# Mutational analysis of a nanobody against a NifU C-terminal domain protein

## Starting design

The starting design is a 113-residue nanobody (VHH) modelled against a NIF system FeS cluster assembly NifU C-terminal domain-containing protein from unclassified Flavobacteriales. All structures are computed, and every statement about binding comes from a prediction rather than a measurement. Residues are numbered sequentially along each chain, not by an antibody scheme.

Target: MNDSQLLNRINQGLDEVRPYLAKDGGDVTLIKITSDYVVHVRFEGACKTCDVNQMTLKLGIQESVQKFAPEIKSVETIN

Starting nanobody: DVQLQASGGGSVQAGGSLRLSCVASQNISNFALLGWYRQVPGSQRERVALIFFGVIDYAGSVEGRFTISRDNAKNSIYLQMNNLKPEDSAVYYCRAKVSDDYWGQGTQVTVSS

Backbone model:
């Protein structure tokens, strides 16, 4: 797997969520991708006050990432 | 600019069913969040059911009784409400959000015991 190609597809998924997050003063930062295909992200800003609970937010981001990078097993959050 | 038109409310006895519809003036496939909220006078608007990037979320008080769905070809969002209870009486609002946030004008649901 070309790491650059996987990274680009993961970022496509994150970029689809970012406009939603930005309206409420938030963002999401890619921290790492593990060898077993887990993407770790950190929520930035005021995303804690988003319209959805934290589990729904995480799962929605995961669905968006997996749309472009279906080999990703999950998206997890880091504080 | 997006217009949302909610309909399907009415009066029903407890145990009955209603189906709410919300028609958008444009394609709904690109919205981050689609959903239904409800409000009784004097209270804040509360979440009922959402679709968020394909993930469906229900308030605990309606889970198992209500079903949210969408029809992208008709630019429509639905709420099937079964086994209605008096505490479900409220004005129901549909919502669509990407970065901008759009709300329907509401449809009244009244459930009598």
């Amino acid at each position: 797997m070309n790491d650059s190609q996987l990274l680009n597809r993961i970022n496509q998924g994150l970029d689809e969520v970012r406009p939603y997050l930005a309206k409420d003063g938030g963002d999401v930062t890619l921290i790492k991708i593990t060898s077993d295909y887990v993407v770790h992200v950190r929520f930035e800003g005021a995303c804690k006050t988003c319209d959805v609970n934290q589990m729904t937010l995480k799962l929605g981001i995961q669905e968006s990432v997996q749309k472009f990078a279906p080999e990703i097993k999950s998206v997890e959050t880091i504080n | 600019d997006v217009q949302l038109q909610a309909s399907g409310g009415g009066s029903v006895q407890a145990g009955g069913s209603l189906r709410l519809s919300c028609v958008a003036s444009q394609n709904i496939s690109n919205f981050a969040l689609l959903g239904w909220y409800r409000q009784v006078p004097g209270s804040q608007r509360e979440r009922v059911a959402l679709i968020f990037f394909g993930v469906i979320d229900y308030a605990g008080s309606v889970e198992g009784r209500f079903t949210i769905s969408r029809d992208n070809a008709k630019n429509s969002i639905y709420l099937q409400m079964n086994n209605l209870k008096p505490e479900d009486s409220a004005v129901y609002y549909c919502r669509a959000k990407v970065s901008d946030d759009y709300w329907g004008q509401g449809t009244q649901v009244t459930v009598s015991s």

CDR2 lies against a largely helical surface. Binder Phe52 packs on target Tyr20, Val52, Thr56, Leu57 and Gly60, binder Phe53 on target Glu16, Val17 and Gly60, and binder Val55 on target Leu59. From CDR1, Ala32 touches target Tyr20 and Leu33 touches target Asp51. CDR3 supplies salt bridges: Arg95 to target Asp51, Lys97 to target Asp24 and Asp51, and Asp100 to target Lys23.

Each candidate carries binder mutations made on the incumbent, the best design so far, and is compared with it.

## Phe52Tyr

Phe52Tyr is expected to reduce affinity sharply. The original ring sits among five target residues, whereas the tyrosine candidate has no reliable pose. This mostly nonpolar site may have neither room nor a partner for a hydroxyl.

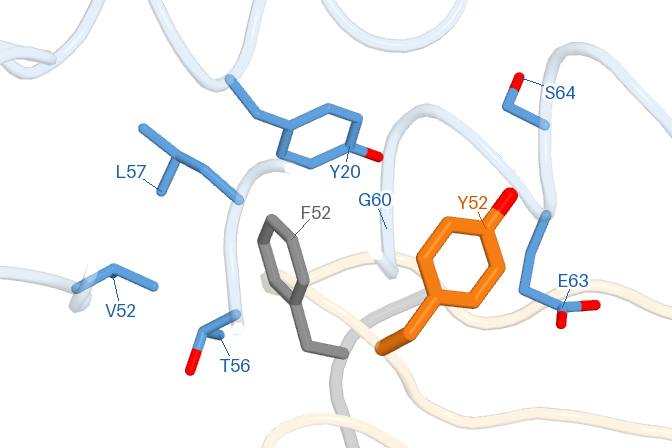
Phe52Tyr near target Tyr20, Val52, Thr56, Leu57 and Gly60, with the old side chain gray, the new one orange and target residues blue. Only one of the repeated predictions is pictured each time, with dashes for its possible hydrogen bonds; the discussion ignores those that don't recur across predictions.

## Phe52Trp + Arg95Tyr

With Phe52Trp + Arg95Tyr, predicted binding is greatly reduced. The pair enlarges the central ring and removes a charge that paired with target Asp51. The complex cannot be modelled with confidence, and neither mutation can be singled out.

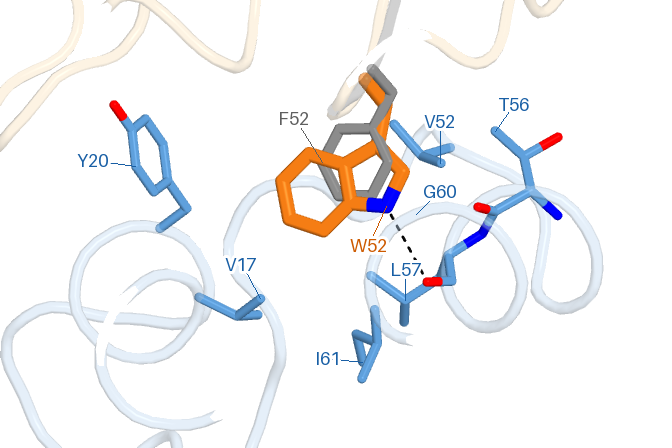
Phe52Trp with target Val17, Tyr20, Val52, Leu57 and Ile61.

## Asp57Glu

Asp57Glu is predicted to be beneficial. In CDR2, the aspartate only grazes target Asn53 and Thr56. Glutamate packs on and hydrogen-bonds to both, and also bonds to the Asn53 backbone, probably because the extra methylene brings its carboxylate within reach. Binder Arg47 gains a hydrogen bond to the target Asp51 backbone, and binder Val55 now contacts target Thr56. This candidate becomes the incumbent.

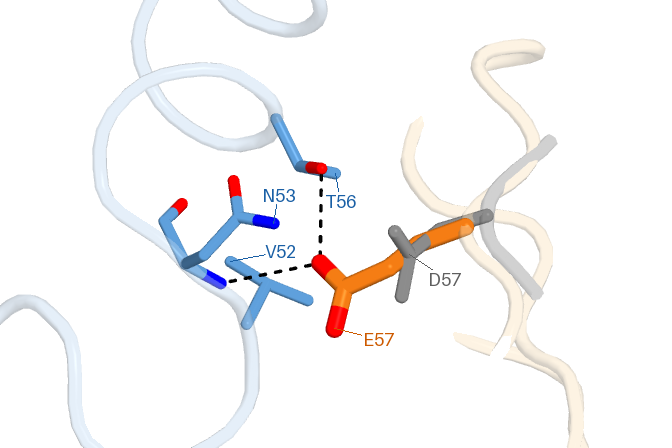
Asp57Glu with target Val52, Asn53 and Thr56.

## Glu57Thr + Arg95Ser

Glu57Thr + Arg95Ser is predicted to be strongly deleterious. Threonine keeps only the packing on target Thr56, losing all of the glutamate's hydrogen bonds, and serine gives up the salt bridge to target Asp51. Binder Tyr37 and Leu50 pick up contacts with Asp51, but these apparently do not compensate.

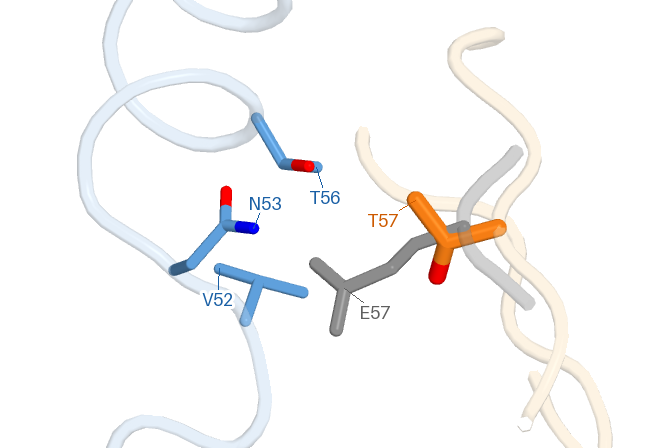
Glu57Thr with target Val52, Asn53 and Thr56.

## Phe52Leu + Ser99Trp

Predicted binding falls steeply with Phe52Leu + Ser99Trp. Leucine retains target Tyr20, Thr56 and Leu57 but loses target Val52 and Gly60, suggesting that it underfills the site. In CDR3, tryptophan adds target Pro19 and Ala22 to the serine's contact with Lys23. Elsewhere some packing is gained, while binder Lys97 loses its salt bridge to target Asp51 and binder Glu57 loses a hydrogen bond to target Asn53. Either mutation could be responsible.

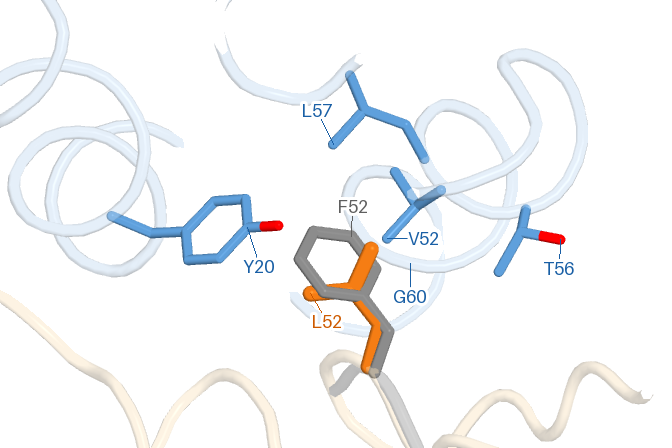
Phe52Leu with target Tyr20, Val52, Thr56, Leu57 and Gly60.

## Phe52Trp + Phe53Trp

A large loss of affinity is expected from Phe52Trp + Phe53Trp. Both phenylalanines lie against target Gly60, and no dependable pose emerges once they are replaced. Two adjacent indoles may be too bulky for so close an approach to the helix.

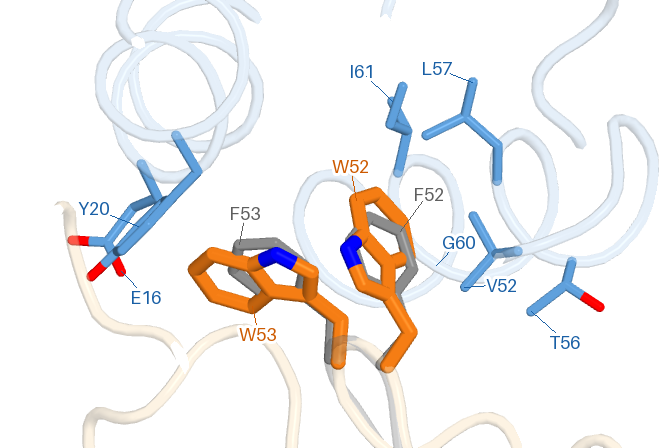
Phe52Trp + Phe53Trp with target Glu16, Tyr20, Leu57, Gly60 and Ile61.

## Ala32Val + Val55Tyr

For Ala32Val + Val55Tyr, predicted binding is much reduced. Binder Val32 still touches target Tyr20, and binder Tyr55 keeps the packing on target Thr56 and Leu59. The backbones of binder Gly54 and Tyr55 even add hydrogen bonds to target Glu63, so the contacts do not account for the decline.

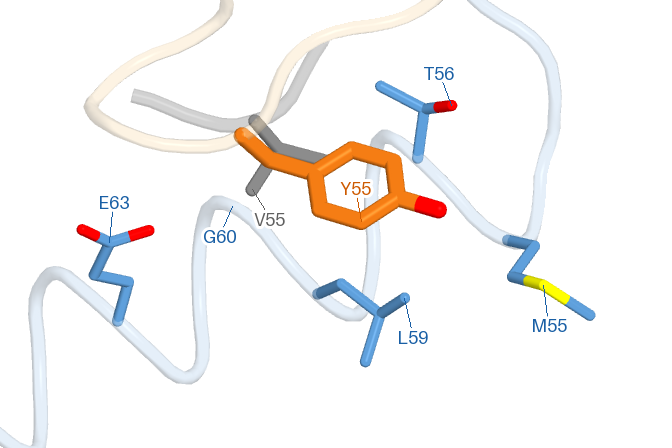
Val55Tyr with target Thr56, Leu59, Gly60 and Glu63.

## Phe53Trp

On its own, Phe53Trp is predicted to be deleterious. Tryptophan touches the same target residues as phenylalanine: Glu16, Val17 and Gly60. The contacts offer no clear cause, although the larger ring may fit less comfortably.

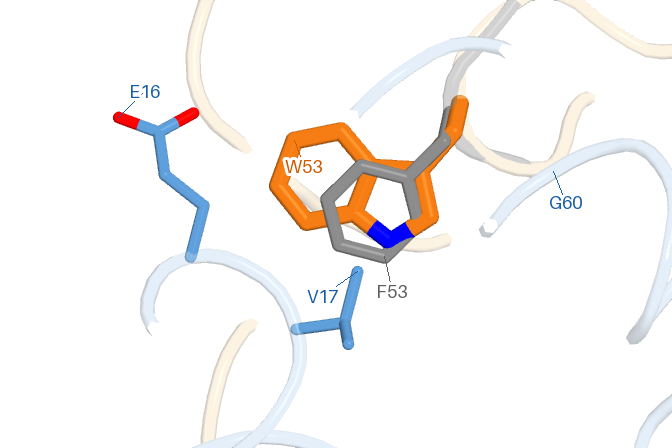
Phe53Trp with target Glu16, Val17 and Gly60.

## Val55Trp

Val55Trp is expected to reduce affinity severely. Valine rests on target Thr56 and Leu59, while the tryptophan candidate cannot be placed with confidence. A compact side chain probably suits this part of the helix better.

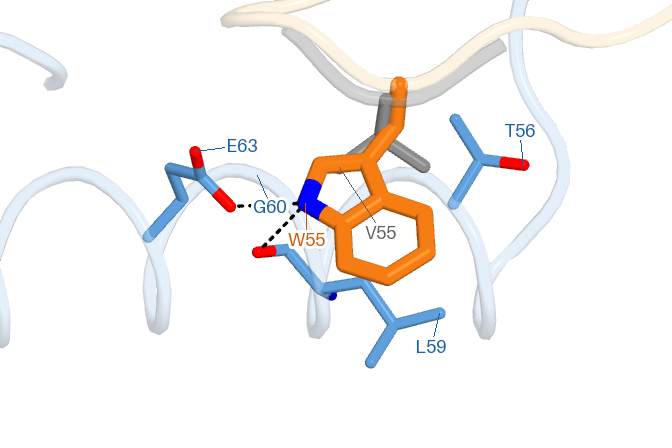
Val55Trp with target Thr56, Leu59, Gly60 and Glu63.

## Phe53Tyr

Predicted binding is reduced by Phe53Tyr. The ring stays on target Val17 and Gly60 but exchanges its packing on target Glu16 for a hydrogen bond to that residue's backbone. Together with the tryptophan result, this suggests that added size is unhelpful here even when it brings a polar contact.

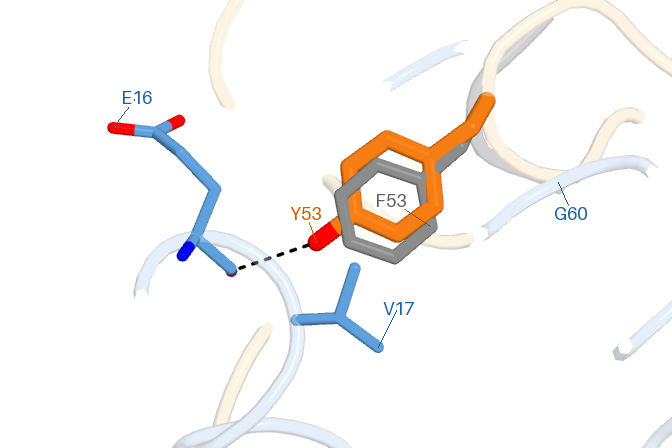
Phe53Tyr with target Glu16, Val17 and Gly60.

## Glu57Val + Ser99Trp

Glu57Val + Ser99Trp is predicted to be highly deleterious. Valine touches target Thr56, but its side chain cannot make the glutamate's hydrogen bonds, and binder Arg47 loses its bond to the target Asp51 backbone. Tryptophan adds packing on target Pro19 beside Lys23. The lost polar network is a plausible cause, though the tryptophan may contribute.

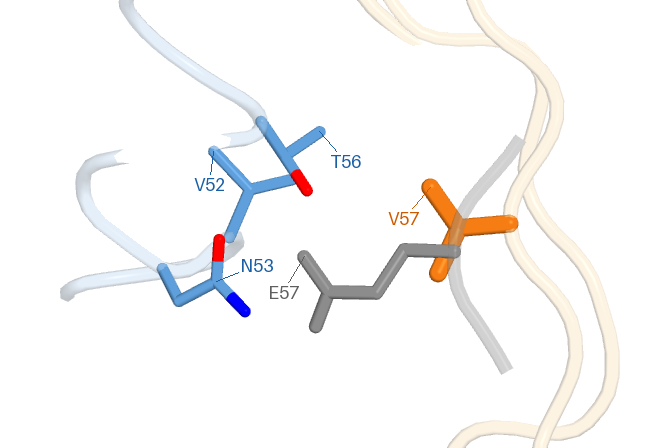
Glu57Val with target Val52, Asn53 and Thr56.

## Arg95Gly + Val98Gln

Arg95Gly + Val98Gln is expected to enhance affinity. In CDR3, Val98 hardly reaches target Tyr20, whereas glutamine hydrogen-bonds to the target Glu16 backbone, packs on target Pro19 and bonds through its own backbone to target Lys23. Glycine forfeits the salt bridge to target Asp51, but binder Leu50 and framework Tyr37 now pack on that residue, with Tyr37 adding a hydrogen bond.

The same contacts appeared in the Arg95Ser candidate, so removing the arginine probably makes room for them. The two mutations cannot be credited separately, and both enter the incumbent.

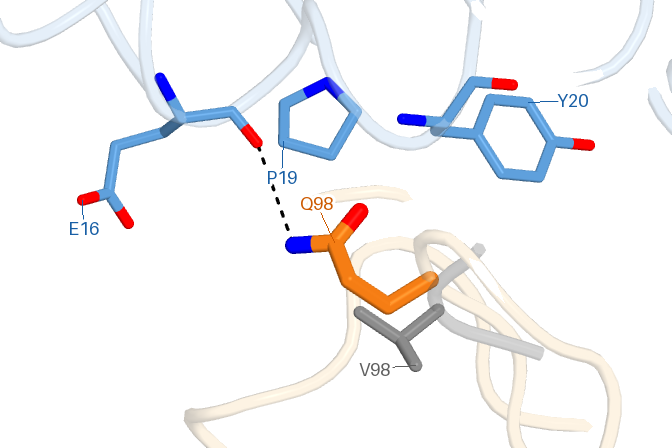
Val98Gln with target Glu16, Pro19 and Tyr20.

## Phe53Leu + Ile56Thr

With Phe53Leu + Ile56Thr, predicted binding is improved. The incumbent's Phe53 touches target Glu16, Val17, Gly60 and Ser64. Leucine keeps Val17 and Gly60 and trades the two polar neighbors for target Ile61, while binder Phe52 gains target Val17. A smaller aliphatic group may settle better into this hydrophobic patch. Binder position 56 makes no lasting contact before or after, but an indirect effect cannot be excluded. Both mutations are carried forward.

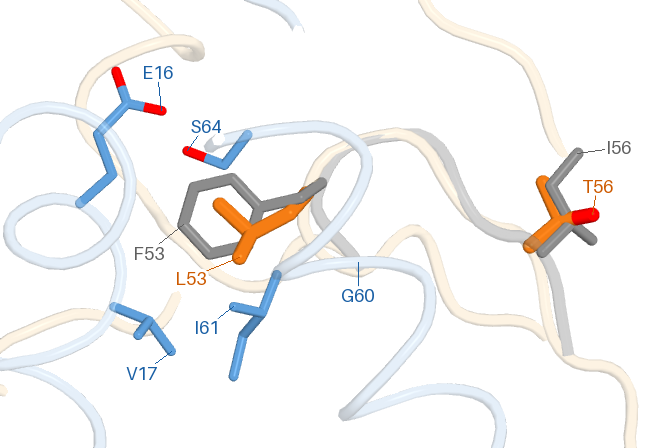
Phe53Leu + Ile56Thr with target Glu16, Val17, Gly60, Ile61 and Ser64.

## Leu33Tyr + Val55Leu

Leu33Tyr + Val55Leu is expected to reduce affinity substantially. In the incumbent, Leu33 packs on target Tyr20 and Asp51, and Val55 on target Thr56, Leu59 and Gly60. Enlarging both leaves the pose uncertain, and crowding at either site is possible.

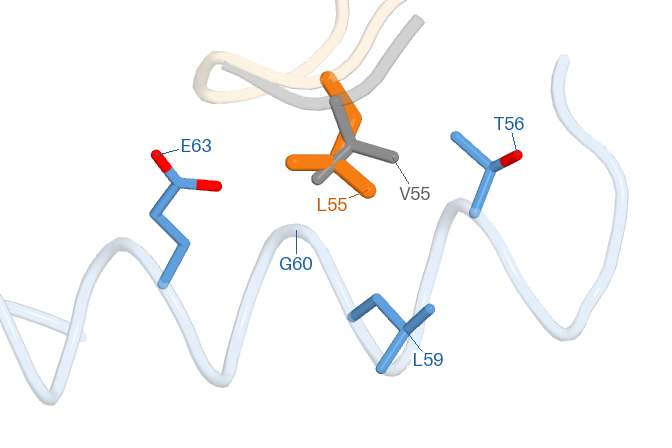
Val55Leu with target Thr56, Leu59, Gly60 and Glu63.

## Glu57Asp + Gln98Ile

Predicted binding drops markedly with Glu57Asp + Gln98Ile. Aspartate keeps hydrogen bonds to target Thr56 and the target Asn53 backbone but loses the other Asn53 contacts. Isoleucine retains only the backbone bond to target Lys23, giving up the glutamine's packing on target Pro19 and its bonds to the target Glu16 and Tyr20 backbones. Binder Arg47 also leaves target Asp51. Both polar anchors are thinned, and either may matter.

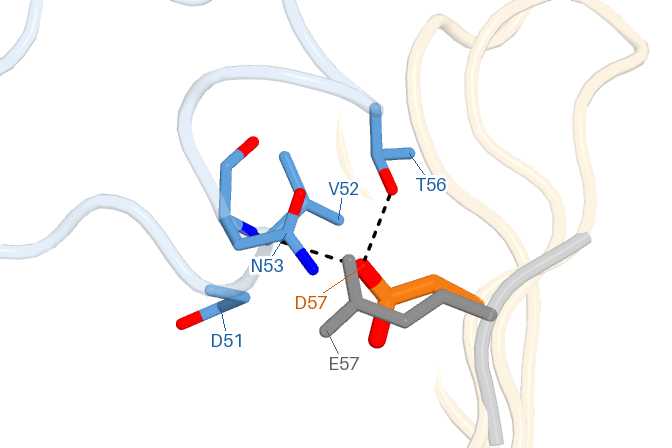
Glu57Asp with target Asp51, Val52, Asn53 and Thr56.

## Glu57Ser

Glu57Ser is predicted to be deleterious. Serine merely brushes target Thr56 and makes none of the glutamate's hydrogen bonds. Binder Leu50 also loses target Val52, and binder Val55 loses target Thr56. This single mutation supports the inference that the position needs reach as well as polarity.

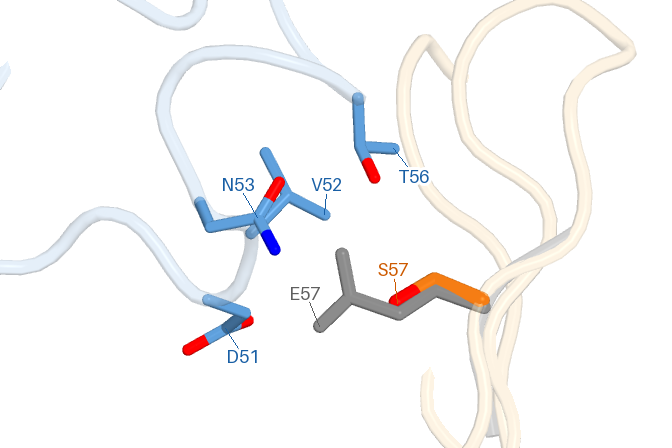
Glu57Ser with target Asp51, Val52, Asn53 and Thr56.

## Final design

The best design combines Phe53Leu, Ile56Thr, Asp57Glu, Arg95Gly and Val98Gln. Its predicted binding is greatly improved over the start, and its interface is modelled with confidence.

Final nanobody: DVQLQASGGGSVQAGGSLRLSCVASQNISNFALLGWYRQVPGSQRERVALIFLGVTEYAGSVEGRFTISRDNAKNSIYLQMNNLKPEDSAVYYCGAKQSDDYWGQGTQVTVSS

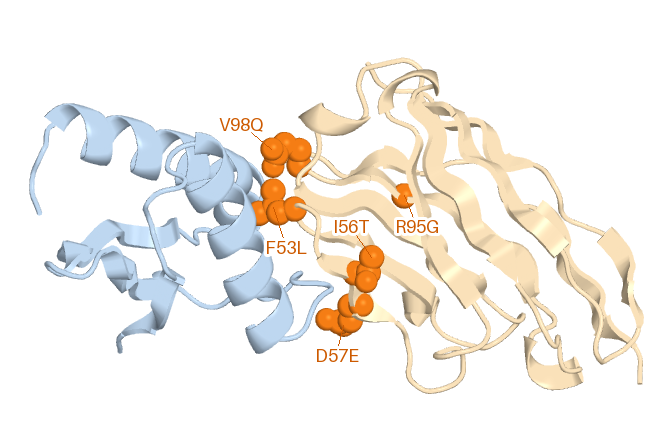
The final complex, with the target pale blue, the binder pale orange and side chains that differ from the start as orange spheres.

## What the target wants from a binder

The predictions favor a closely fitted hydrophobic CDR2. Binder position 52 suits phenylalanine, which spans target Val17, Tyr20, Val52, Thr56, Leu57 and Gly60. Beside it, the favored residues are leucine at binder 53, against target Val17, Gly60 and Ile61, and a compact valine at binder 55, against target Thr56, Leu59 and Gly60.

Long polar side chains are favored around this core: glutamate at binder 57 for target Asn53 and Thr56, and glutamine at binder 98 for the target backbone at Glu16 and Tyr20. Target Asp51 is held by binder Tyr37, Arg47, Leu50 and Lys97, an arrangement that a small residue at binder 95 appears to allow. Target Lys23 pairs with binder Asp101.

The predictions argue against tyrosine or tryptophan at binder 52 and 53, bulk at 55 and shorter side chains at 57. The evidence on binder positions 32, 33, 56, 95, 98 and 99 comes only from paired mutations and is less certain. Extra contacts alone are a poor guide, since several candidates gain them while losing predicted affinity.